Target (Virulence factor domain-containing protein, from candidate division KSB1 bacterium): MAFYQILFWQDIPSQVKAWDDFDEVKIEMPPRFTGRIDQEAQAQGLVETDDYLQQWRWSEIMEREGAPEEVASAIRKELEASAGD

Starting nanobody, with both chains numbered sequentially: QVQLQESGGGLVQAGDSLRLSCTTSGSLSNIPVAGWFRQAPGEEREFGASIFRSGVTSYADSVKGRFTISRDNAKNTVYLQMNSLKAEDTAVYYCAALMLDTDGVPSPDYYWGQGTQVTVSS

Modelled complex:
């Protein structure tokens, strides 16, 4: 059993963090997700103001069966599938 | 703490080019966005250009087509190539960067350089 959170910019995932009493794992989404964040921030004109910084958020803490590494990998794959990857 | 060190400013003639450099003391790969702002005497600081870690760029309308921002991760340096300079480009140019913390989350504050003077005479 591991806990996990997803780091978002607006609704675009950037990384998955998973942990238990023994280990913590952080994995980034594939580079195309960072590219989407950057393109959207540019398109909205957010880099000129504090608004860009305010878009970063952690999800609520969730739980899933497995070790932290297995959980982080599974969540990333699900997020990739949801984005049409 | 990350430090930003600007160089390349100076006095030039209208129509000339200058290249500004902003060297970071930390890895540029940990800087999701960096940019250049400028401030003329008696005016508010205004946005000039920005570049994301992904390579996406943005420019103020006043500099589009004349200025080019780029980054070199191997040298930990962000560049501003300024072509076709005008007297209106006279300002102190500041480098700014947003840093990631140890958890990979952007810090709440931008880091700023001390600025470099660019003066364009007619």
């Amino acid at each position: 059993m591991a806990f996990y959170q997803i780091l978002f910019w607006q609704d675009i995932p950037s990384q998955v963090k998973a942990w238990d009493d023994f280990d913590e794992v952080k994995i980034e989404m594939p580079p195309r997700f960072t590219g989407r964040i950057d393109q959207e921030a540019q398109a909205q004109g957010l880099v000129e103001t504090d608004d860009y910084l305010q878009q970063w958020r952690w999800s609520e803490i969730m739980e899933r069966e497995g070790a932290p590494e297995e959980v982080a990998s599974a969540i990333r794959k699900e997020l990739e599938a949801s984005a049409g990857d | 703490q990350v430090q930003l060190q600007e160089s390349g400013g100076g006095l030039v003639q209208a129509g000339d080019s200058l290249r500004l450099s902003c060297t970071t003391s930390g890895s540029l790969s940990n800087i999701p966005v960096a940019g250049w702002f400028r401030q003329a005497p008696g005016e508010e600081r205004e946005f000039g250009a920005s570049i994301f870690r992904s390579g996406v760029t943005s420019y103020a309308d006043s500099v589009k087509g004349r200025f080019t921002i780029s980054r070199d991760n191997a040298k930990n340096t962000v560049y501003l190539q300024m072509n076709s300079l005008k007297a209106e480009d006279t300002a102190v140019y500041y480098c700014a960067a947003l840093m990631l913390d140890t958890d990979g989350v952007p810090s709440p504050d931008y880091y700023w350089g001390q600025g470099t003077q660019v003066t364009v005479s007619s």

All structures and outcomes here come from comparing computed models, and none is measured.

## Candidate 1: V33->L and L98->V

Binder V33 lies in CDR1 and L98 in CDR3. The starting design has no reliable pose, so their contacts are unknown. For this binder, the pair greatly helps predicted binding, and the candidate becomes the parent.

L33 now rests against target Y52, and V98 against L53. These aliphatic side chains plausibly suit this hydrophobic helical surface, though neither can be credited alone.

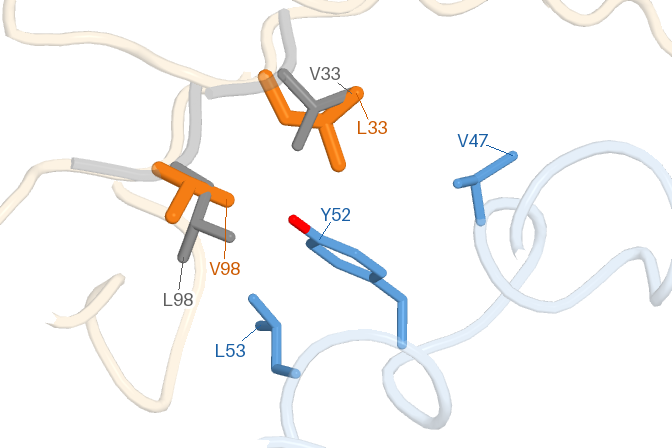
V33->L and L98->V near target V47, Y52 and L53, with old side chains gray, new ones orange and target residues blue. Each close-up shows one of several predicted models, with close polar atoms joined by dashes; the text follows the consensus of the predictions, so the two can differ.

## Candidate 2: P32->R and P106->R

Binder P32 in CDR1 has no consistent partner, while P106 in CDR3 lies against target W56. The variant shows reduced predicted binding, and the parent stays.

R32 hydrogen-bonds to target S14 and T34 and touches Y52, but R106 finds no lasting contact. The pose moves, and binder F47 leaves target V47 while binder V56 leaves D38 and Q39. Losing proline 106 may outweigh the new bonds, although the two effects are not separated.

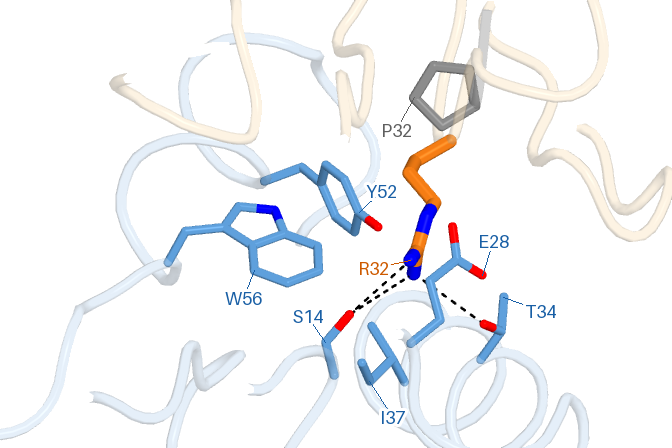
P32->R with target S14, T34, Y52 and W56.

## Candidate 3: F52->H and T102->K

Binder F52 in CDR2 nestles among target D38, A41, V47 and Y52. In CDR3, the backbone of T102 hydrogen-bonds to target K26. Once both substitutions are introduced, the predicted interaction weakens sharply, and they are dropped.

No reliable pose remains. Histidine may be too polar for the phenylalanine site, and the new lysine may repel target K26.

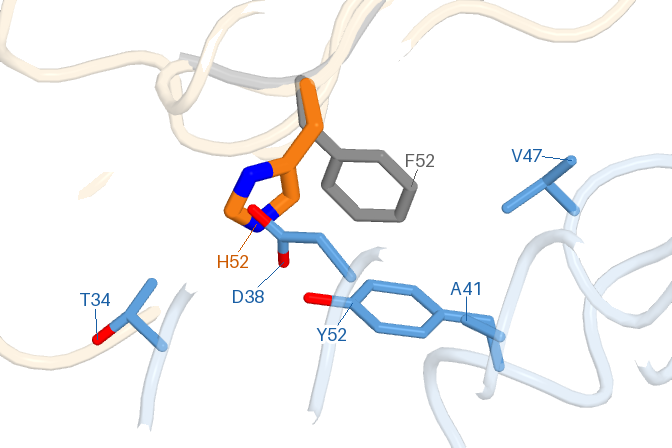
F52->H, laid onto the parent's pose, with target D38, A41, V47 and Y52.

## Candidate 4: V56->I

Binder V56 in CDR2 lies along target helix residues D38, Q39 and Q42. The variant is predicted to bind about as tightly as the parent, which is retained.

I56 touches the same residues, and the backbone of binder T57 gains a hydrogen bond to Q42. The extra carbon appears to fit while adding little in this pose.

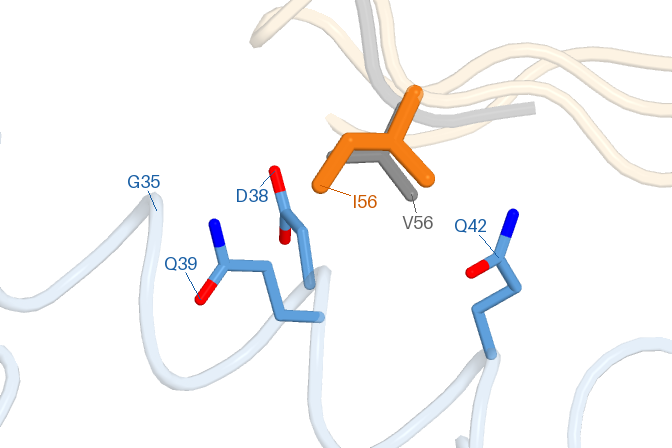
V56->I with target D38, Q39 and Q42.

## Candidate 5: P106->I

Binder P106 in CDR3 contacts target strand residue W56. P106->I greatly weakens predicted binding and is not kept.

Isoleucine still reaches W56, but binder V105 loses target L7, the D103 backbone loses its hydrogen bond to Q15, and binder V56 loses Q39. Proline's backbone constraint may therefore matter for shaping CDR3, which would also fit the setback with arginine here.

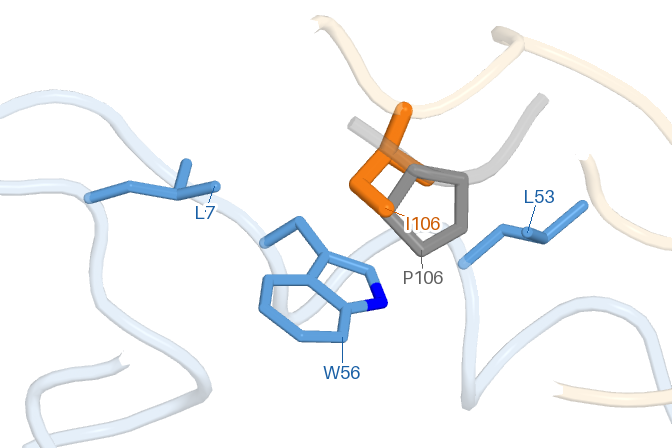
P106->I with target L7, L53 and W56.

## Candidate 6: Y110->L

Binder Y110, near the end of CDR3, leans on target L53. Swapping in leucine is expected to make a stronger binder, and this becomes the parent.

L110 sits against target T49 and D50 in a shifted pose. Binder P32 now meets Y52 and W56, and L33 reaches V47. In exchange, binder V56 loses D38 and Q39, and T102 loses its bond to K26. The smaller side chain may let CDR1 settle onto the hydrophobic patch.

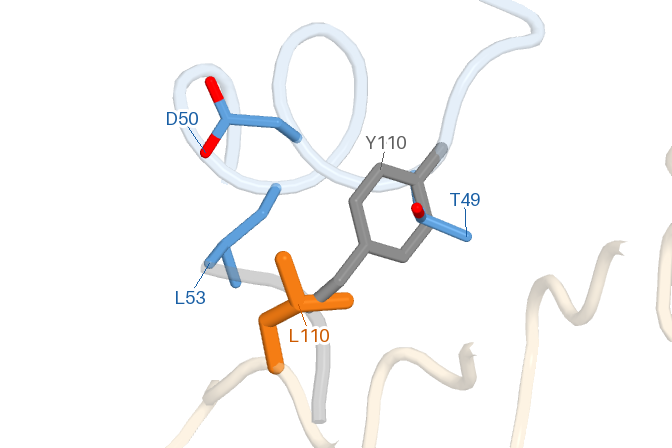
Y110->L, with the old binder laid onto the new pose, beside target T49, D50 and L53.

## Candidate 7: P108->L

Binder P108 in CDR3 rests on target L7 and W56. For this binder, P108->L hinders predicted binding, so proline stays.

Leucine keeps W56 but trades L7 for L53. The compact ring probably fits these strand residues better and may also steady the loop.

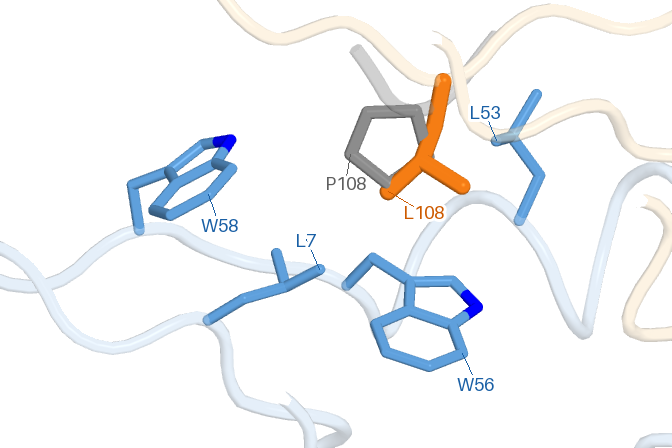
P108->L with target L7, L53 and W56.

## Candidate 8: P32->L and A34->V

In CDR1, binder P32 touches target Y52 and W56, while A34 only grazes T49. The variant shows greatly reduced predicted binding and is set aside.

Without a dependable pose, contacts cannot explain the loss. Branched valine might crowd position 34, or leucine might sit poorly at 32.

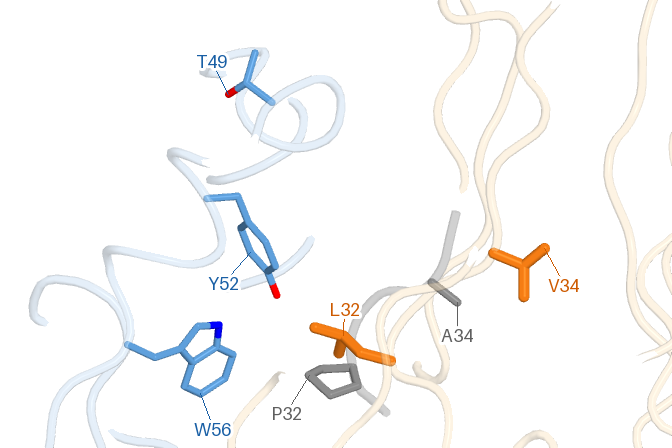
P32->L and A34->V with target T49, Y52 and W56.

## Candidate 9: A96->Q

Binder A96, at the base of CDR3, sits against target T49. Once A96->Q is introduced, the predicted interaction weakens, and the parent stands.

Glutamine adds a hydrogen bond to T49, and binder V56, V105 and P106 gain contacts. However, binder P32 loses W56, L33 loses V47, and R53 loses its salt bridge to target E28. The longer side chain seems to disturb more than its new bond repays.

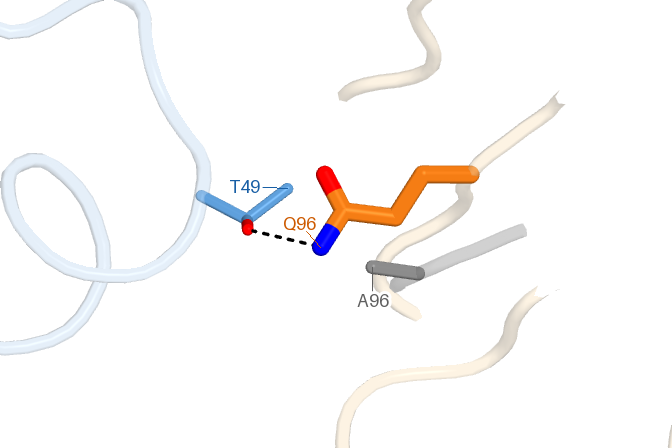
A96->Q with target T49.

## Candidate 10: V98->G

Binder V98 in CDR3 fits against target T49, Y52 and L53. The variant is predicted to bind far less tightly than the parent and is discarded.

Glycine barely reaches L53. The pose shifts, taking binder P32 off Y52 and W56 and L33 off V47, despite some new contacts elsewhere. Removing the side chain probably leaves a gap in the hydrophobic center and loosens the loop.

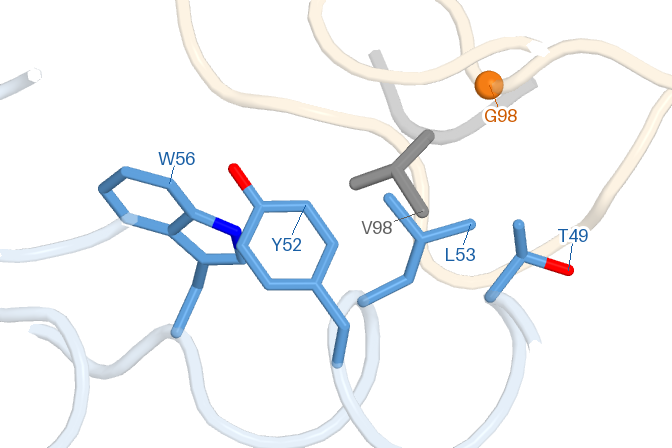
V98->G with target T49, Y52, L53 and W56.

## Candidate 11: S50->D and D109->N

Binder S50 in CDR2 hydrogen-bonds to the backbone of target loop residue V47, and D109 in CDR3 brushes L53. Together, the substitutions weaken predicted binding, and neither is kept.

D50 of the binder touches V47 without the hydrogen bond, and N109 has no stable partner. The pose moves, gaining CDR3 backbone bonds to K26 and Q15 but losing CDR1 packing on V47, Y52 and W56. Aspartate cannot normally donate a hydrogen bond as serine does, which is one possible cause.

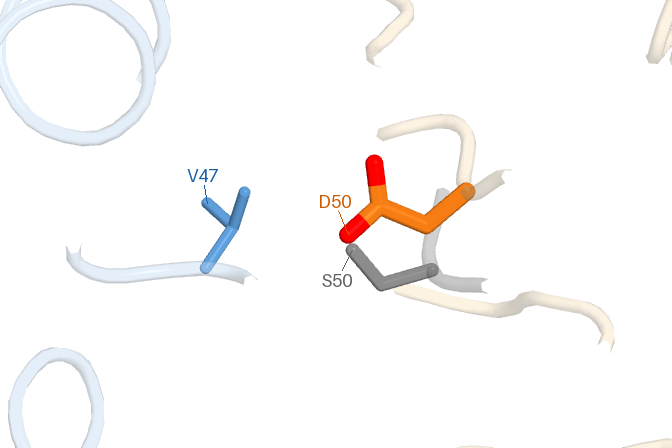
S50->D with target V47.

## Candidate 12: F52->L and D101->S

Binder F52 contacts target D38, A41, V47 and Y52, while D101 in CDR3 forms a salt bridge with K26. Swapping in both substitutions is expected to leave a much weaker binder, so the parent remains.

L52 retains only D38, S101 hardly touches K26, and binder L110 loses target D50. Both the missing aromatic ring and the missing charge pair could contribute.

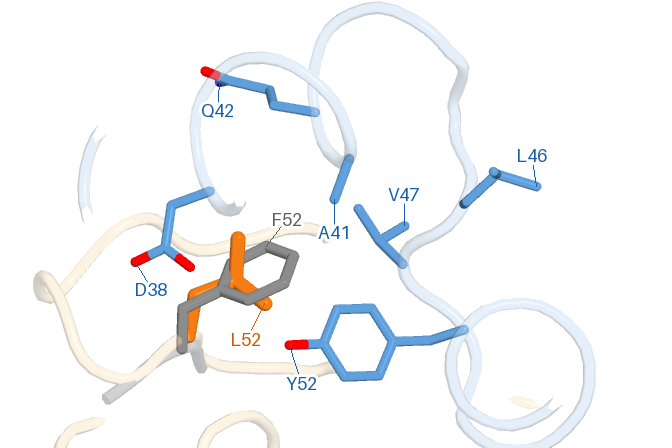
F52->L with target D38, A41, V47 and Y52.

## Candidate 13: V98->I

Binder V98 meets target helix residues T49, Y52 and L53. For this binder, V98->I hinders predicted binding, and valine is retained.

Isoleucine keeps those partners, but binder L33 loses V47 and L110 loses D50. The extra carbon may nudge the surfaces apart. Taken with glycine, this suggests a space sized closely to valine.

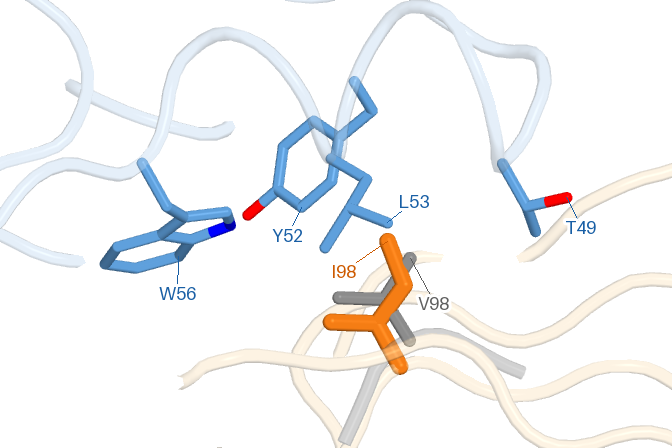
V98->I with target T49, Y52 and L53.

## Candidate 14: L33->F and S54->R

Binder L33 lies against target V47, T49 and Y52. S54 in CDR2 hydrogen-bonds to target D38 through both side chain and backbone. The variant shows greatly reduced predicted binding and is not carried forward.

The model gives no trustworthy pose. Phenylalanine may overfill the leucine site, or arginine, despite its complementary charge, may fail to reproduce serine's close bonds to D38.

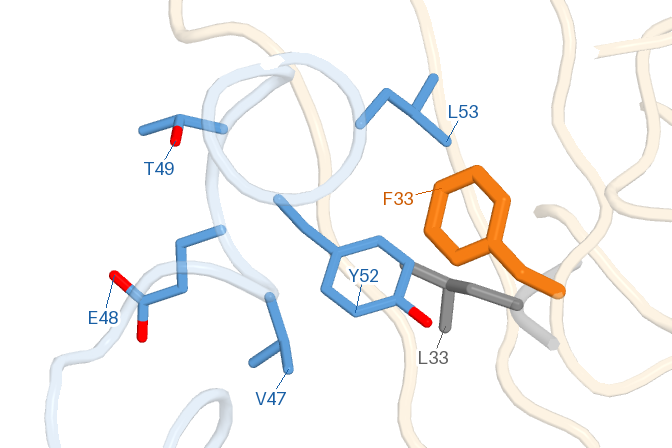
L33->F with target V47, T49 and Y52.

## Candidate 15: F52->M

Binder F52 again starts among target D38, A41, V47 and Y52. Once F52->M is introduced, the predicted interaction weakens greatly, and phenylalanine stays.

Methionine, like leucine, keeps only D38, and binder L33 also loses V47. This lone substitution suggests that hydrophobicity is not enough. The site appears to need a broad, nonpolar ring, which fits the histidine result too.

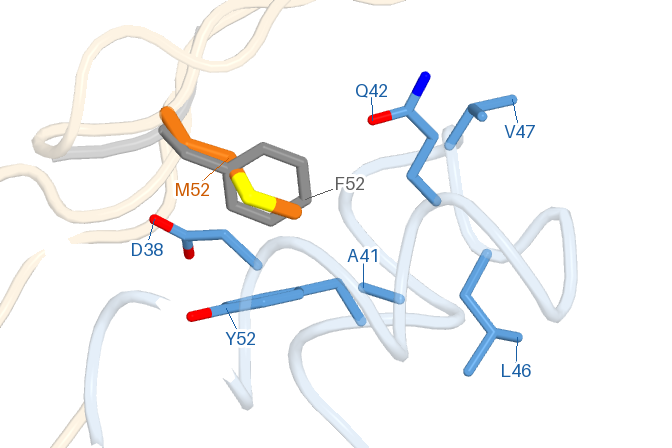
F52->M with target D38, A41, V47 and Y52.

## Candidate 16: P32->R

Binder P32 rests on target Y52 and W56. The variant is predicted to bind more tightly than the parent and replaces it.

Arginine keeps both aromatic contacts and adds a hydrogen bond to target S14. Its long chain can plausibly lie across the rings while its tip reaches a polar partner. This points toward P106->R as the liability in candidate 2, although the parent there was different.

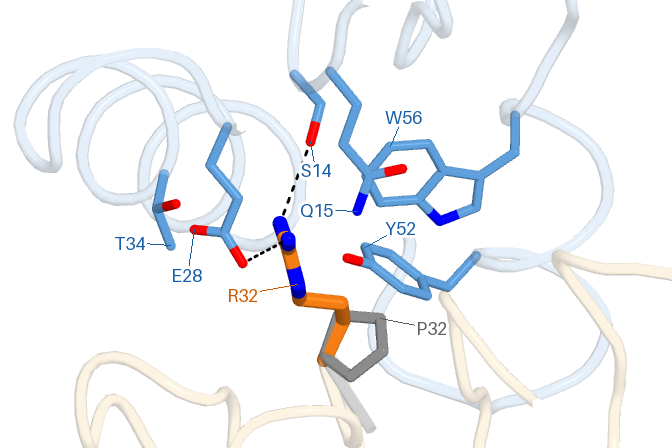
P32->R with target S14, Y52 and W56.

## Candidate 17: V56->I and D109->A

In this parent, binder V56 touches only target Q42, and D109 skims L53. The pair improves predicted binding and is carried forward.

I56 spans target D38, Q39 and Q42, while A109 still only skims L53. Binder R53 gains a hydrogen bond to T34, and D101 gains one to Q15. Isoleucine may restore reach lost in the earlier pose shift, and alanine removes a charge beside a hydrophobic residue. Since V56->I alone was roughly neutral in an earlier parent, the credit remains unassigned.

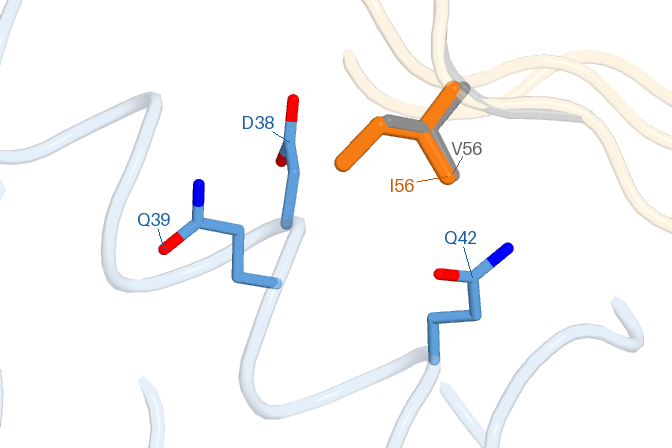
V56->I with target D38, Q39 and Q42.

## The resulting design

Candidate 17 is the best overall, with a confidently modelled interface and far better predicted binding than the start. It carries P32->R, V33->L, V56->I, L98->V, D109->A and Y110->L.

Final sequence: QVQLQESGGGLVQAGDSLRLSCTTSGSLSNIRLAGWFRQAPGEEREFGASIFRSGITSYADSVKGRFTISRDNAKNTVYLQMNSLKAEDTAVYYCAAVMLDTDGVPSPALYWGQGTQVTVSS

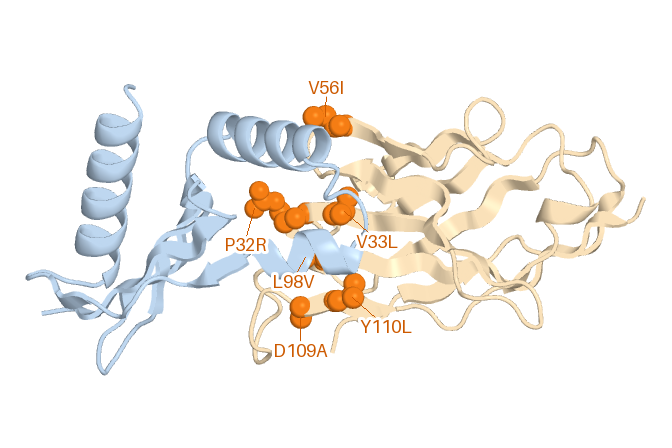
The whole final complex, with the target pale blue, the binder pale orange and side chains that differ from the start as orange spheres.

## What the target wants

The predictions favor closely fitted hydrophobic side chains over target V47, T49, Y52 and L53. On the binder, that means leucine at 33 and 110, valine at 98 and a small alanine at 96. Phenylalanine at 52 appears especially important, bridging target D38, A41, V47 and Y52. Binder P108 and L100 cover target L7 and W56, framework F37 and F47 meet the loop around E48, and I56 follows the helix from D38 to Q42.

Around this center, the models favor arginine at binder position 32, which lies on target Y52 and W56 and bonds to S14 and T34. The final design also keeps serines at 50 and 54 for the V47 backbone and D38, and salt bridges from binder R53 to target E28 and from D101 to K26. These last four positions were not tested individually.

The predictions argue against replacing binder F52 or the prolines at 106 and 108, shrinking or enlarging V98, and putting glutamine at 96. Added bulk at 33, 34 or 54 is suspect, though tested only in pairs. An extra hydrogen bond is not expected to help if it costs the packing of CDR1 on V47, Y52 and W56.